We began with a nanobody of 115 residues, set against a ChsH2 rubredoxin-like zinc ribbon domain-containing protein from Acidiplasma.

The target sequence: MNEMEIYSIYKDYFANSMLPYIKCKNCDYSFYYPRNRCPQCGSDKIEIKKSSGTGEIYSYTVFNNSIWAIVSFPEGFRLYMNIDSAGEPDIGKKIKIKFIDGRPYGSC

The starting design: QVQLQESGGGLVQAGGSLRLSCAASGSISGDYNLTWYRQAPGKQREWVATMIDGREIIYASSVEGRFTLSRDNAKNTVYLQMNSLKPEDTAVYYCNLWRGRVDYWGQGTQVTVSS

Modelled complex:
Amino acid sequence: MNEMEIYSIYKDYFANSMLPYIKCKNCDYSFYYPRNRCPQCGSDKIEIKKSSGTGEIYSYTVFNNSIWAIVSFPEGFRLYMNIDSAGEPDIGKKIKIKFIDGRPYGSC
Amino acid sequence: QVQLQESGGGLVQAGGSLRLSCAASGSISGDYNLTWYRQAPGKQREWVATMIDGREIIYASSVEGRFTLSRDNAKNTVYLQMNSLKPEDTAVYYCNLWRGRVDYWGQGTQVTVSS
């Protein structure tokens, strides 16, 4: 499986309002950004899985009136994402993934 | 195990420039990300700039247009070029190298901007 195929699978997940991630079957490392080999151990034995869709803010910033955060997920990965929130962000605040036009946002 | 060392801090007048370095002492492979934070006395740590998997660089609004991240892969070093410095940029600057649940932190480098 090449990276282009992983991106295609990710698009299918997004179309079904699911947040994907990758788990290495060799060393159990979890990561989000598509790669066809585990960045930790180099194994090609990877599996694309569905995230719970719930995480917490690890850090954030305000840029151009938007909130951008690094979000920590219980599956063991972090990702950078826009927070679509009516409330104020804070480190440690729980977020749920929501999709707007097929794109994932953190909602809190 | 990765160890991080920040350098390049110092005293500079407002309008001046500094270049911070974050050098990794261990092997870095795969999907490491790097975030610069800063913390002034009596304030919370502030997210300044991050490099995500070499694909995207994001800056806090307070520094955008003045600060630039870059990487020298041969040296396993990330740089923060800081131009047009202001007294409010005075802080201890920390680099954080992270992936998955793994975090490495440097000890920090002091930046002081006088008016």

Every structure and binding effect here was computed, and would need an experiment to confirm it. Numbering runs sequentially along each chain, not by an antibody scheme.

The binder lay across the target's strands and nearby loops. In CDR1, D31 met target Y29 and P39. In CDR2, I52 leaned on target Y33 and Y80, and D53 paired with target R35. In CDR3, W98 and D103 converged on target R78. The framework joined in too, with Y37, W47, S61 and E64 lining the target's stretch from S59 to N64.

## Step 1: G30N/R55L/Y59T

Binder G30 grazed target R35, R55 hydrogen-bonded to target Y7, and Y59 brushed target F63. Against the target, the G30N/R55L/Y59T variant was predicted to perform worse than the starting design. L55 found no steady partner, and binder D31 traded target Y29 for a salt bridge with R35. Either change may have hurt, but the substitutions were not separated.

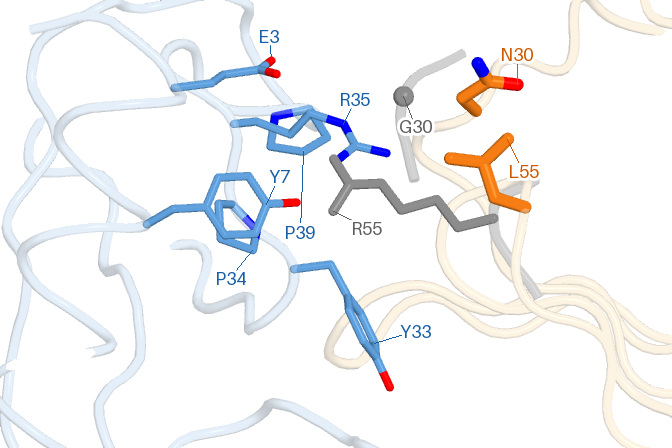
R55L and G30N near target Y7, R35 and P39, with old side chains gray, new ones orange and target residues blue. Only one of the repeated predictions is pictured each time, with dashes for its possible hydrogen bonds; the text counts only contacts that most of the models share.

## Step 2: D53W

Binder D53 formed a salt bridge with target R35. Under D53W, the computed affinity fell sharply. No reliable pose emerged, plausibly because a bulky, neutral ring could not replace a carboxylate beside arginine.

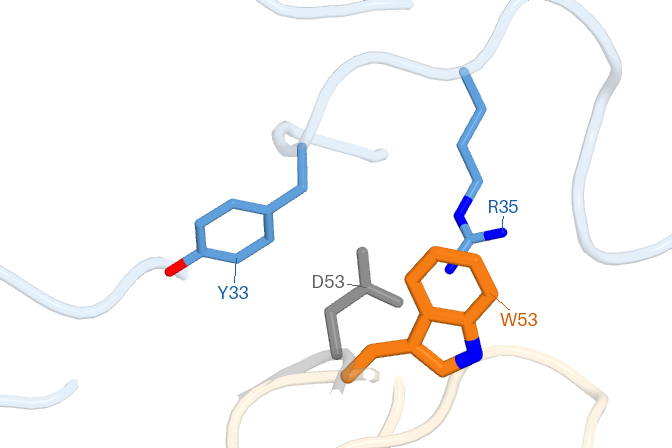
D53W overlaid on the earlier pose, beside target Y33 and R35.

## Step 3: N33F

N33, in the binder's CDR1, had no lasting contact with the target. The N33F form performed far better in the predictions than the starting design, and became the current lead. The new ring nestled against target Y33, I70, R78 and L79. It probably filled a largely nonpolar patch that the small, polar asparagine had left unused.

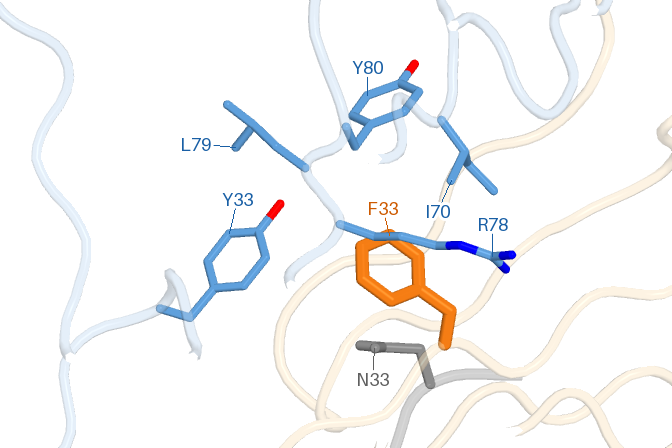
N33F among target Y33, I70, R78, L79 and Y80.

## Step 4: D103E

Binder D103 lay against target Y58, hydrogen-bonded to it, and formed a salt bridge with target R78. The D103E variant was predicted to perform far worse than the current lead. It could not be placed with confidence. Since glutamate kept the charge, its extra length was the likely problem.

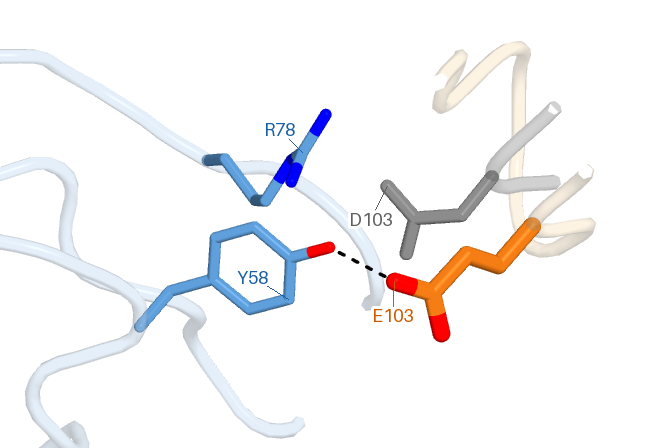
D103E beside target Y58 and R78.

## Step 5: G30E/F33S/G100M

In the current lead, G30's backbone hydrogen-bonded to target R35, F33 occupied its patch, and G100 skimmed target Y29 and Q40. Under G30E/F33S/G100M, the modelled affinity dropped steeply, leaving no dependable pose. Losing the phenylalanine was a plausible cause, though replacing either glycine could also have contributed.

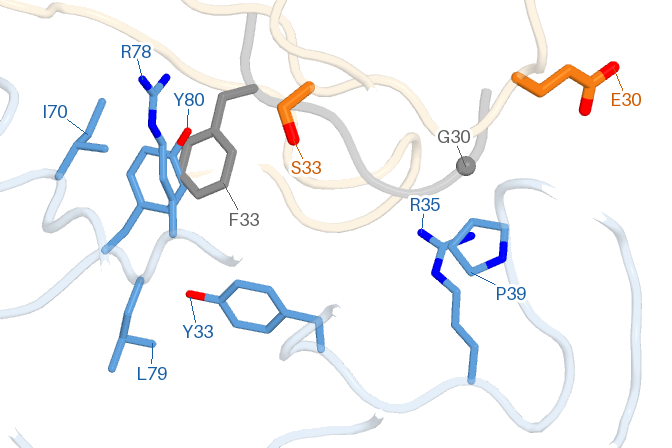
F33S and G30E with target Y33, R35, I70, R78 and L79.

## Step 6: T35I

Binder T35 made only glancing contact with target I70. The T35I form was predicted to fare far worse than the current lead. Its placement was uncertain, and that faint original contact did not explain so large a loss.

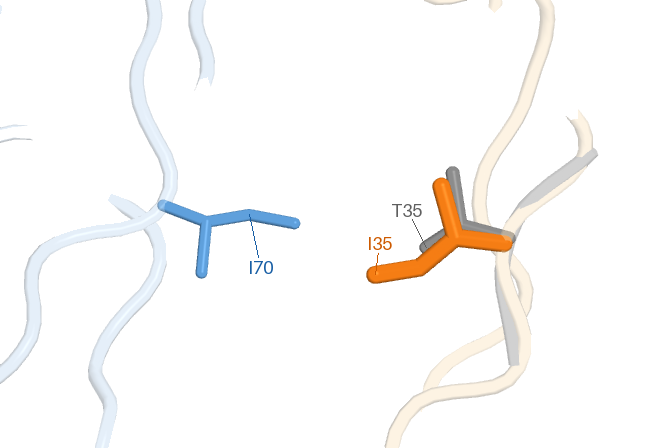
T35I overlaid on the earlier pose, next to target I70.

## Step 7: G30L

Binder G30, with its backbone hydrogen bond to target R35, was now changed alone. Against the target, the G30L variant performed far worse in the calculations than the current lead. Leucine made no stable contact, and binder R101 shifted from target D28 and Y29 toward E75 and G76. Glycine may have allowed a loop shape that larger residues disfavored.

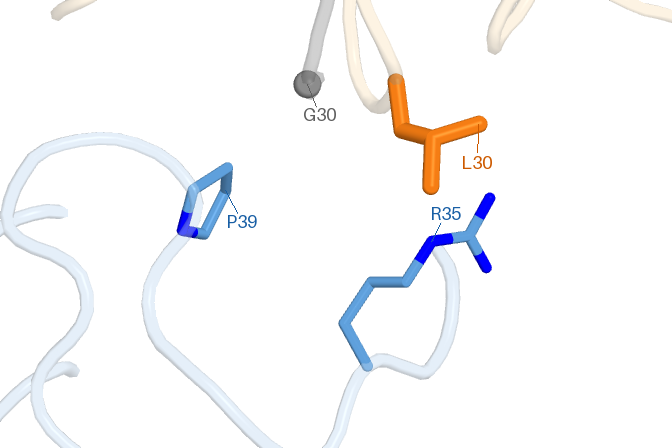
G30L near target R35 and P39.

## Step 8: R55V/I58V/R101H

By now, binder R55 sat near the likewise positive target R35, and I58 rested on target Y80. Binder R101 touched target Y29 and hydrogen-bonded to the backbone of D28. Under R55V/I58V/R101H, the predicted affinity rose, and this design, still carrying F33, became the current lead.

V55 settled against target Y33, while V58 kept the contact with Y80. H101 fitted against target Y29, S30 and G76, hydrogen-bonding to the backbones of S30 and G76. Relief of charge repulsion and the histidine's fit could both have helped, but no single substitution could claim the credit.

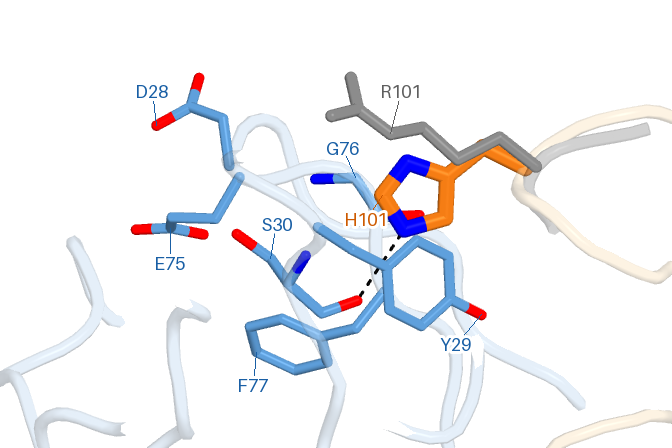
R101H with target D28, Y29, S30 and G76.

## Step 9: W98Y/R99T/H101L

In CDR3, W98 pressed against target F77 and R78, R99 lightly met target P39 and Q40, and H101 held its bonds to the target backbone. The W98Y/R99T/H101L form was computed to perform far worse than the current lead. No convincing pose was found. Leucine's side chain could not form hydrogen bonds, which offered one possible reason among these simultaneous changes.

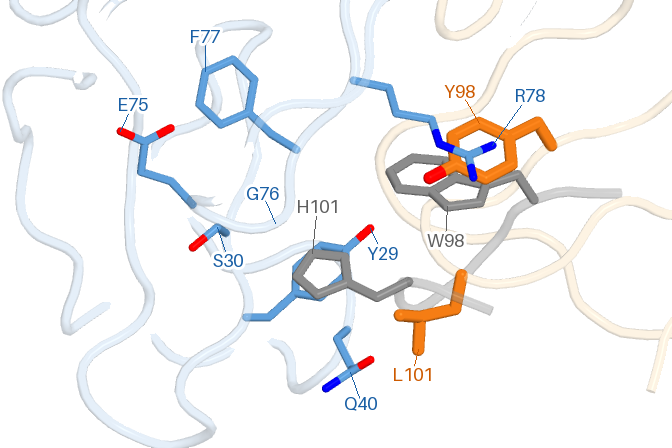
H101L and W98Y with target Y29, S30, G76, F77 and R78.

## Step 10: H101F

Binder H101 lay among target Y29, S30 and G76, offering both a ring and polar nitrogens. The H101F variant was predicted to perform far worse than the current lead. Phenylalanine touched target E75 and G76 without the hydrogen bonds, and binder D31 lost its hold on target Y29. This suggested that the exposed target backbone wanted a polar partner, and that a ring alone was insufficient.

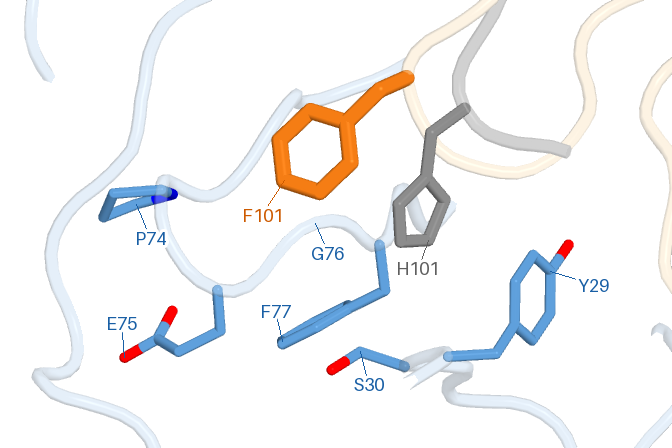
H101F near target Y29, S30, E75 and G76.

## Step 11: V58Y/W98L/R99L

Binder V58 contacted target Y80, W98 lay against target F77 and R78, and R99 just reached target P39 and Q40. Under V58Y/W98L/R99L, the expected affinity moved far downward, and the binding arrangement was unresolved. Crowding at binder position 58 or loss of the ring at 98 might have been responsible, though R99L could not be excluded.

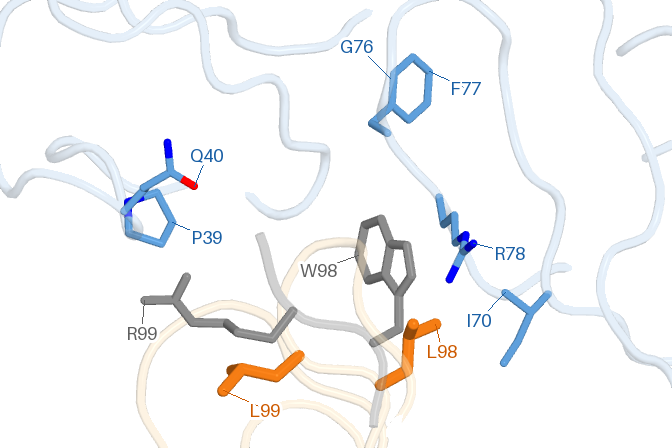
W98L and R99L with target P39, Q40, F77 and R78.

## Step 12: D103A

Binder D103 still linked target Y58 and R78. The D103A form performed far worse in the predictions than the current lead. It had no trustworthy pose, probably because alanine could supply neither the hydrogen bond nor the salt bridge.

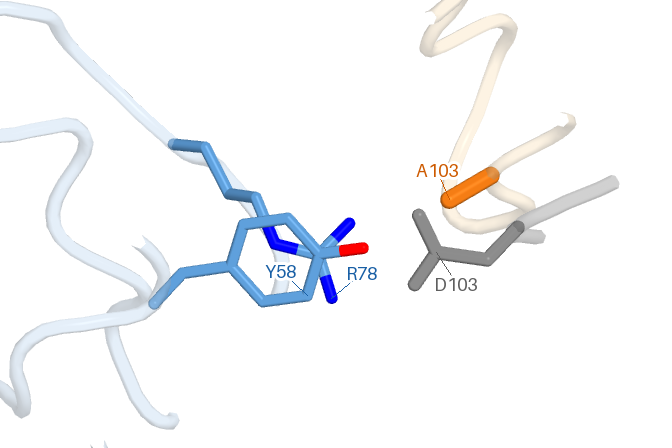
D103A beside target Y58 and R78.

## Step 13: D31F/I52T/D103S

Binder D31 hydrogen-bonded to target Y29 and touched P39, I52 met target Y33 and Y80, and D103 engaged target Y58 and R78. The D31F/I52T/D103S variant was predicted to perform far worse than the current lead. Its position on the target was unclear. With all three CDRs altered, the loss could not be assigned to one site.

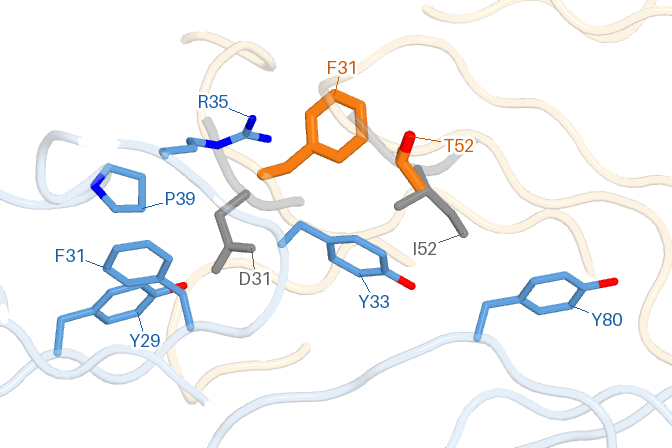
D31F and I52T overlaid on the earlier pose, with target Y29, Y33, P39 and Y80.

## Step 14: D103S

This step changed only binder D103, the partner of target Y58 and R78. Under D103S, the computed affinity fell heavily, again without a credible pose. A short, neutral hydroxyl apparently could not stand in for the carboxylate.

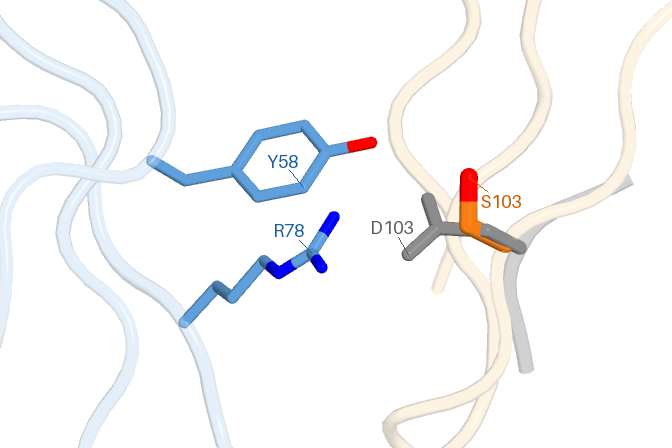
D103S beside target Y58 and R78.

## Step 15: D103E

Glutamate was tried again in place of binder D103, opposite target Y58 and R78, now with the step 8 substitutions present. The D103E form was predicted to perform far worse than the current lead.

Here E103 kept both the hydrogen bond and the salt bridge. Elsewhere, binder G100 gained a backbone hydrogen bond to target Y29, but binder D31 lost Y29 and W98 lost target F77. Accommodating the longer side chain may have nudged the rest of the interface out of register.

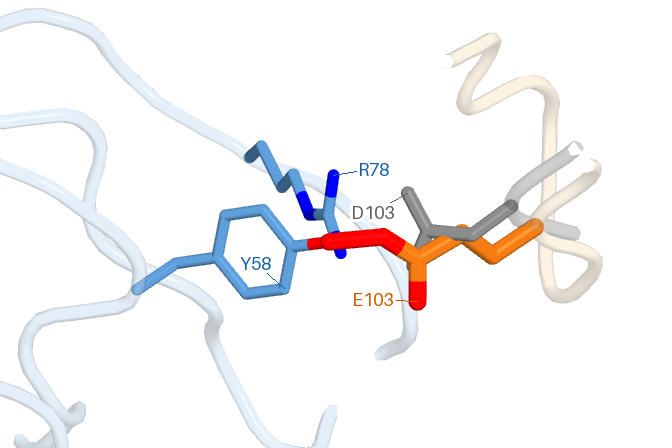
D103E with target Y58 and R78.

## Step 16: W98F

Binder W98 rested against target F77 and R78. Against the target, the W98F variant was predicted to perform better than the current lead, and replaced it. F98 kept only R78, and binder H101 lost its hydrogen bond to target G76, but framework W47 gained contact with target S59 and A69. The smaller ring perhaps let the framework sit closer, since the local contacts alone did not explain the gain.

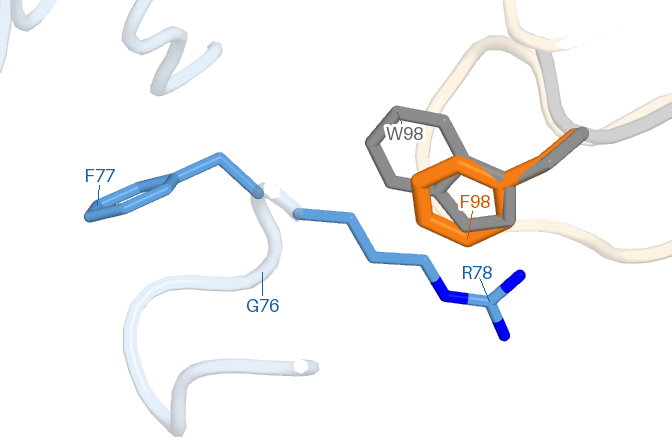
W98F near target G76, F77 and R78.

## The design and its target

The best design carried N33F/R55V/I58V/W98F/R101H: QVQLQESGGGLVQAGGSLRLSCAASGSISGDYFLTWYRQAPGKQREWVATMIDGVEIVYASSVEGRFTLSRDNAKNTVYLQMNSLKPEDTAVYYCNLFRGHVDYWGQGTQVTVSS

It was predicted to bind far better than the start, with a confidently modelled interface.

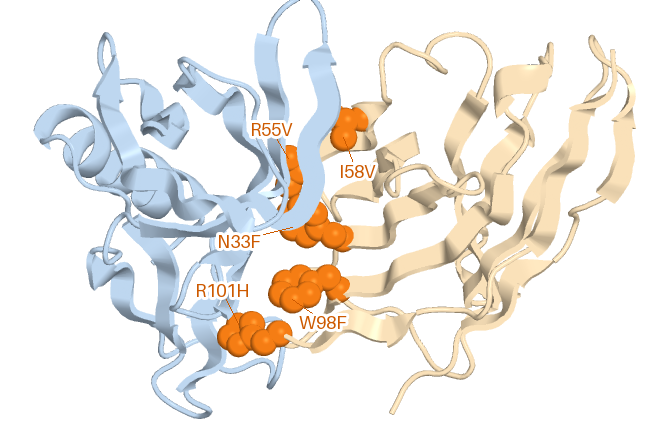
The whole final complex, with the target pale blue, the binder pale orange and side chains that differ from the start as orange spheres.

So what did this target want? The predictions favored phenylalanine at binder position 33, against target Y33, I70, R78 and L79. They favored aspartate at 53, facing target R35, and specifically aspartate at 103, facing target Y58 and R78. They preferred phenylalanine to tryptophan at 98, and a hydrogen-bonding histidine at 101. Valines at 55 and 58 suited target Y33 and Y80, although they were never tested alone. Binder D31 and I52, and framework Y37, W47, S61 and E64, completed the modelled interface, without individual tests of their own.

The predictions argued against removing either of the acids at 53 and 103, lengthening the one at 103, or putting a nonpolar side chain at 101. Nor did they reward hydrophobic bulk everywhere: glycine was much preferred to leucine at binder position 30, and threonine to isoleucine at 35.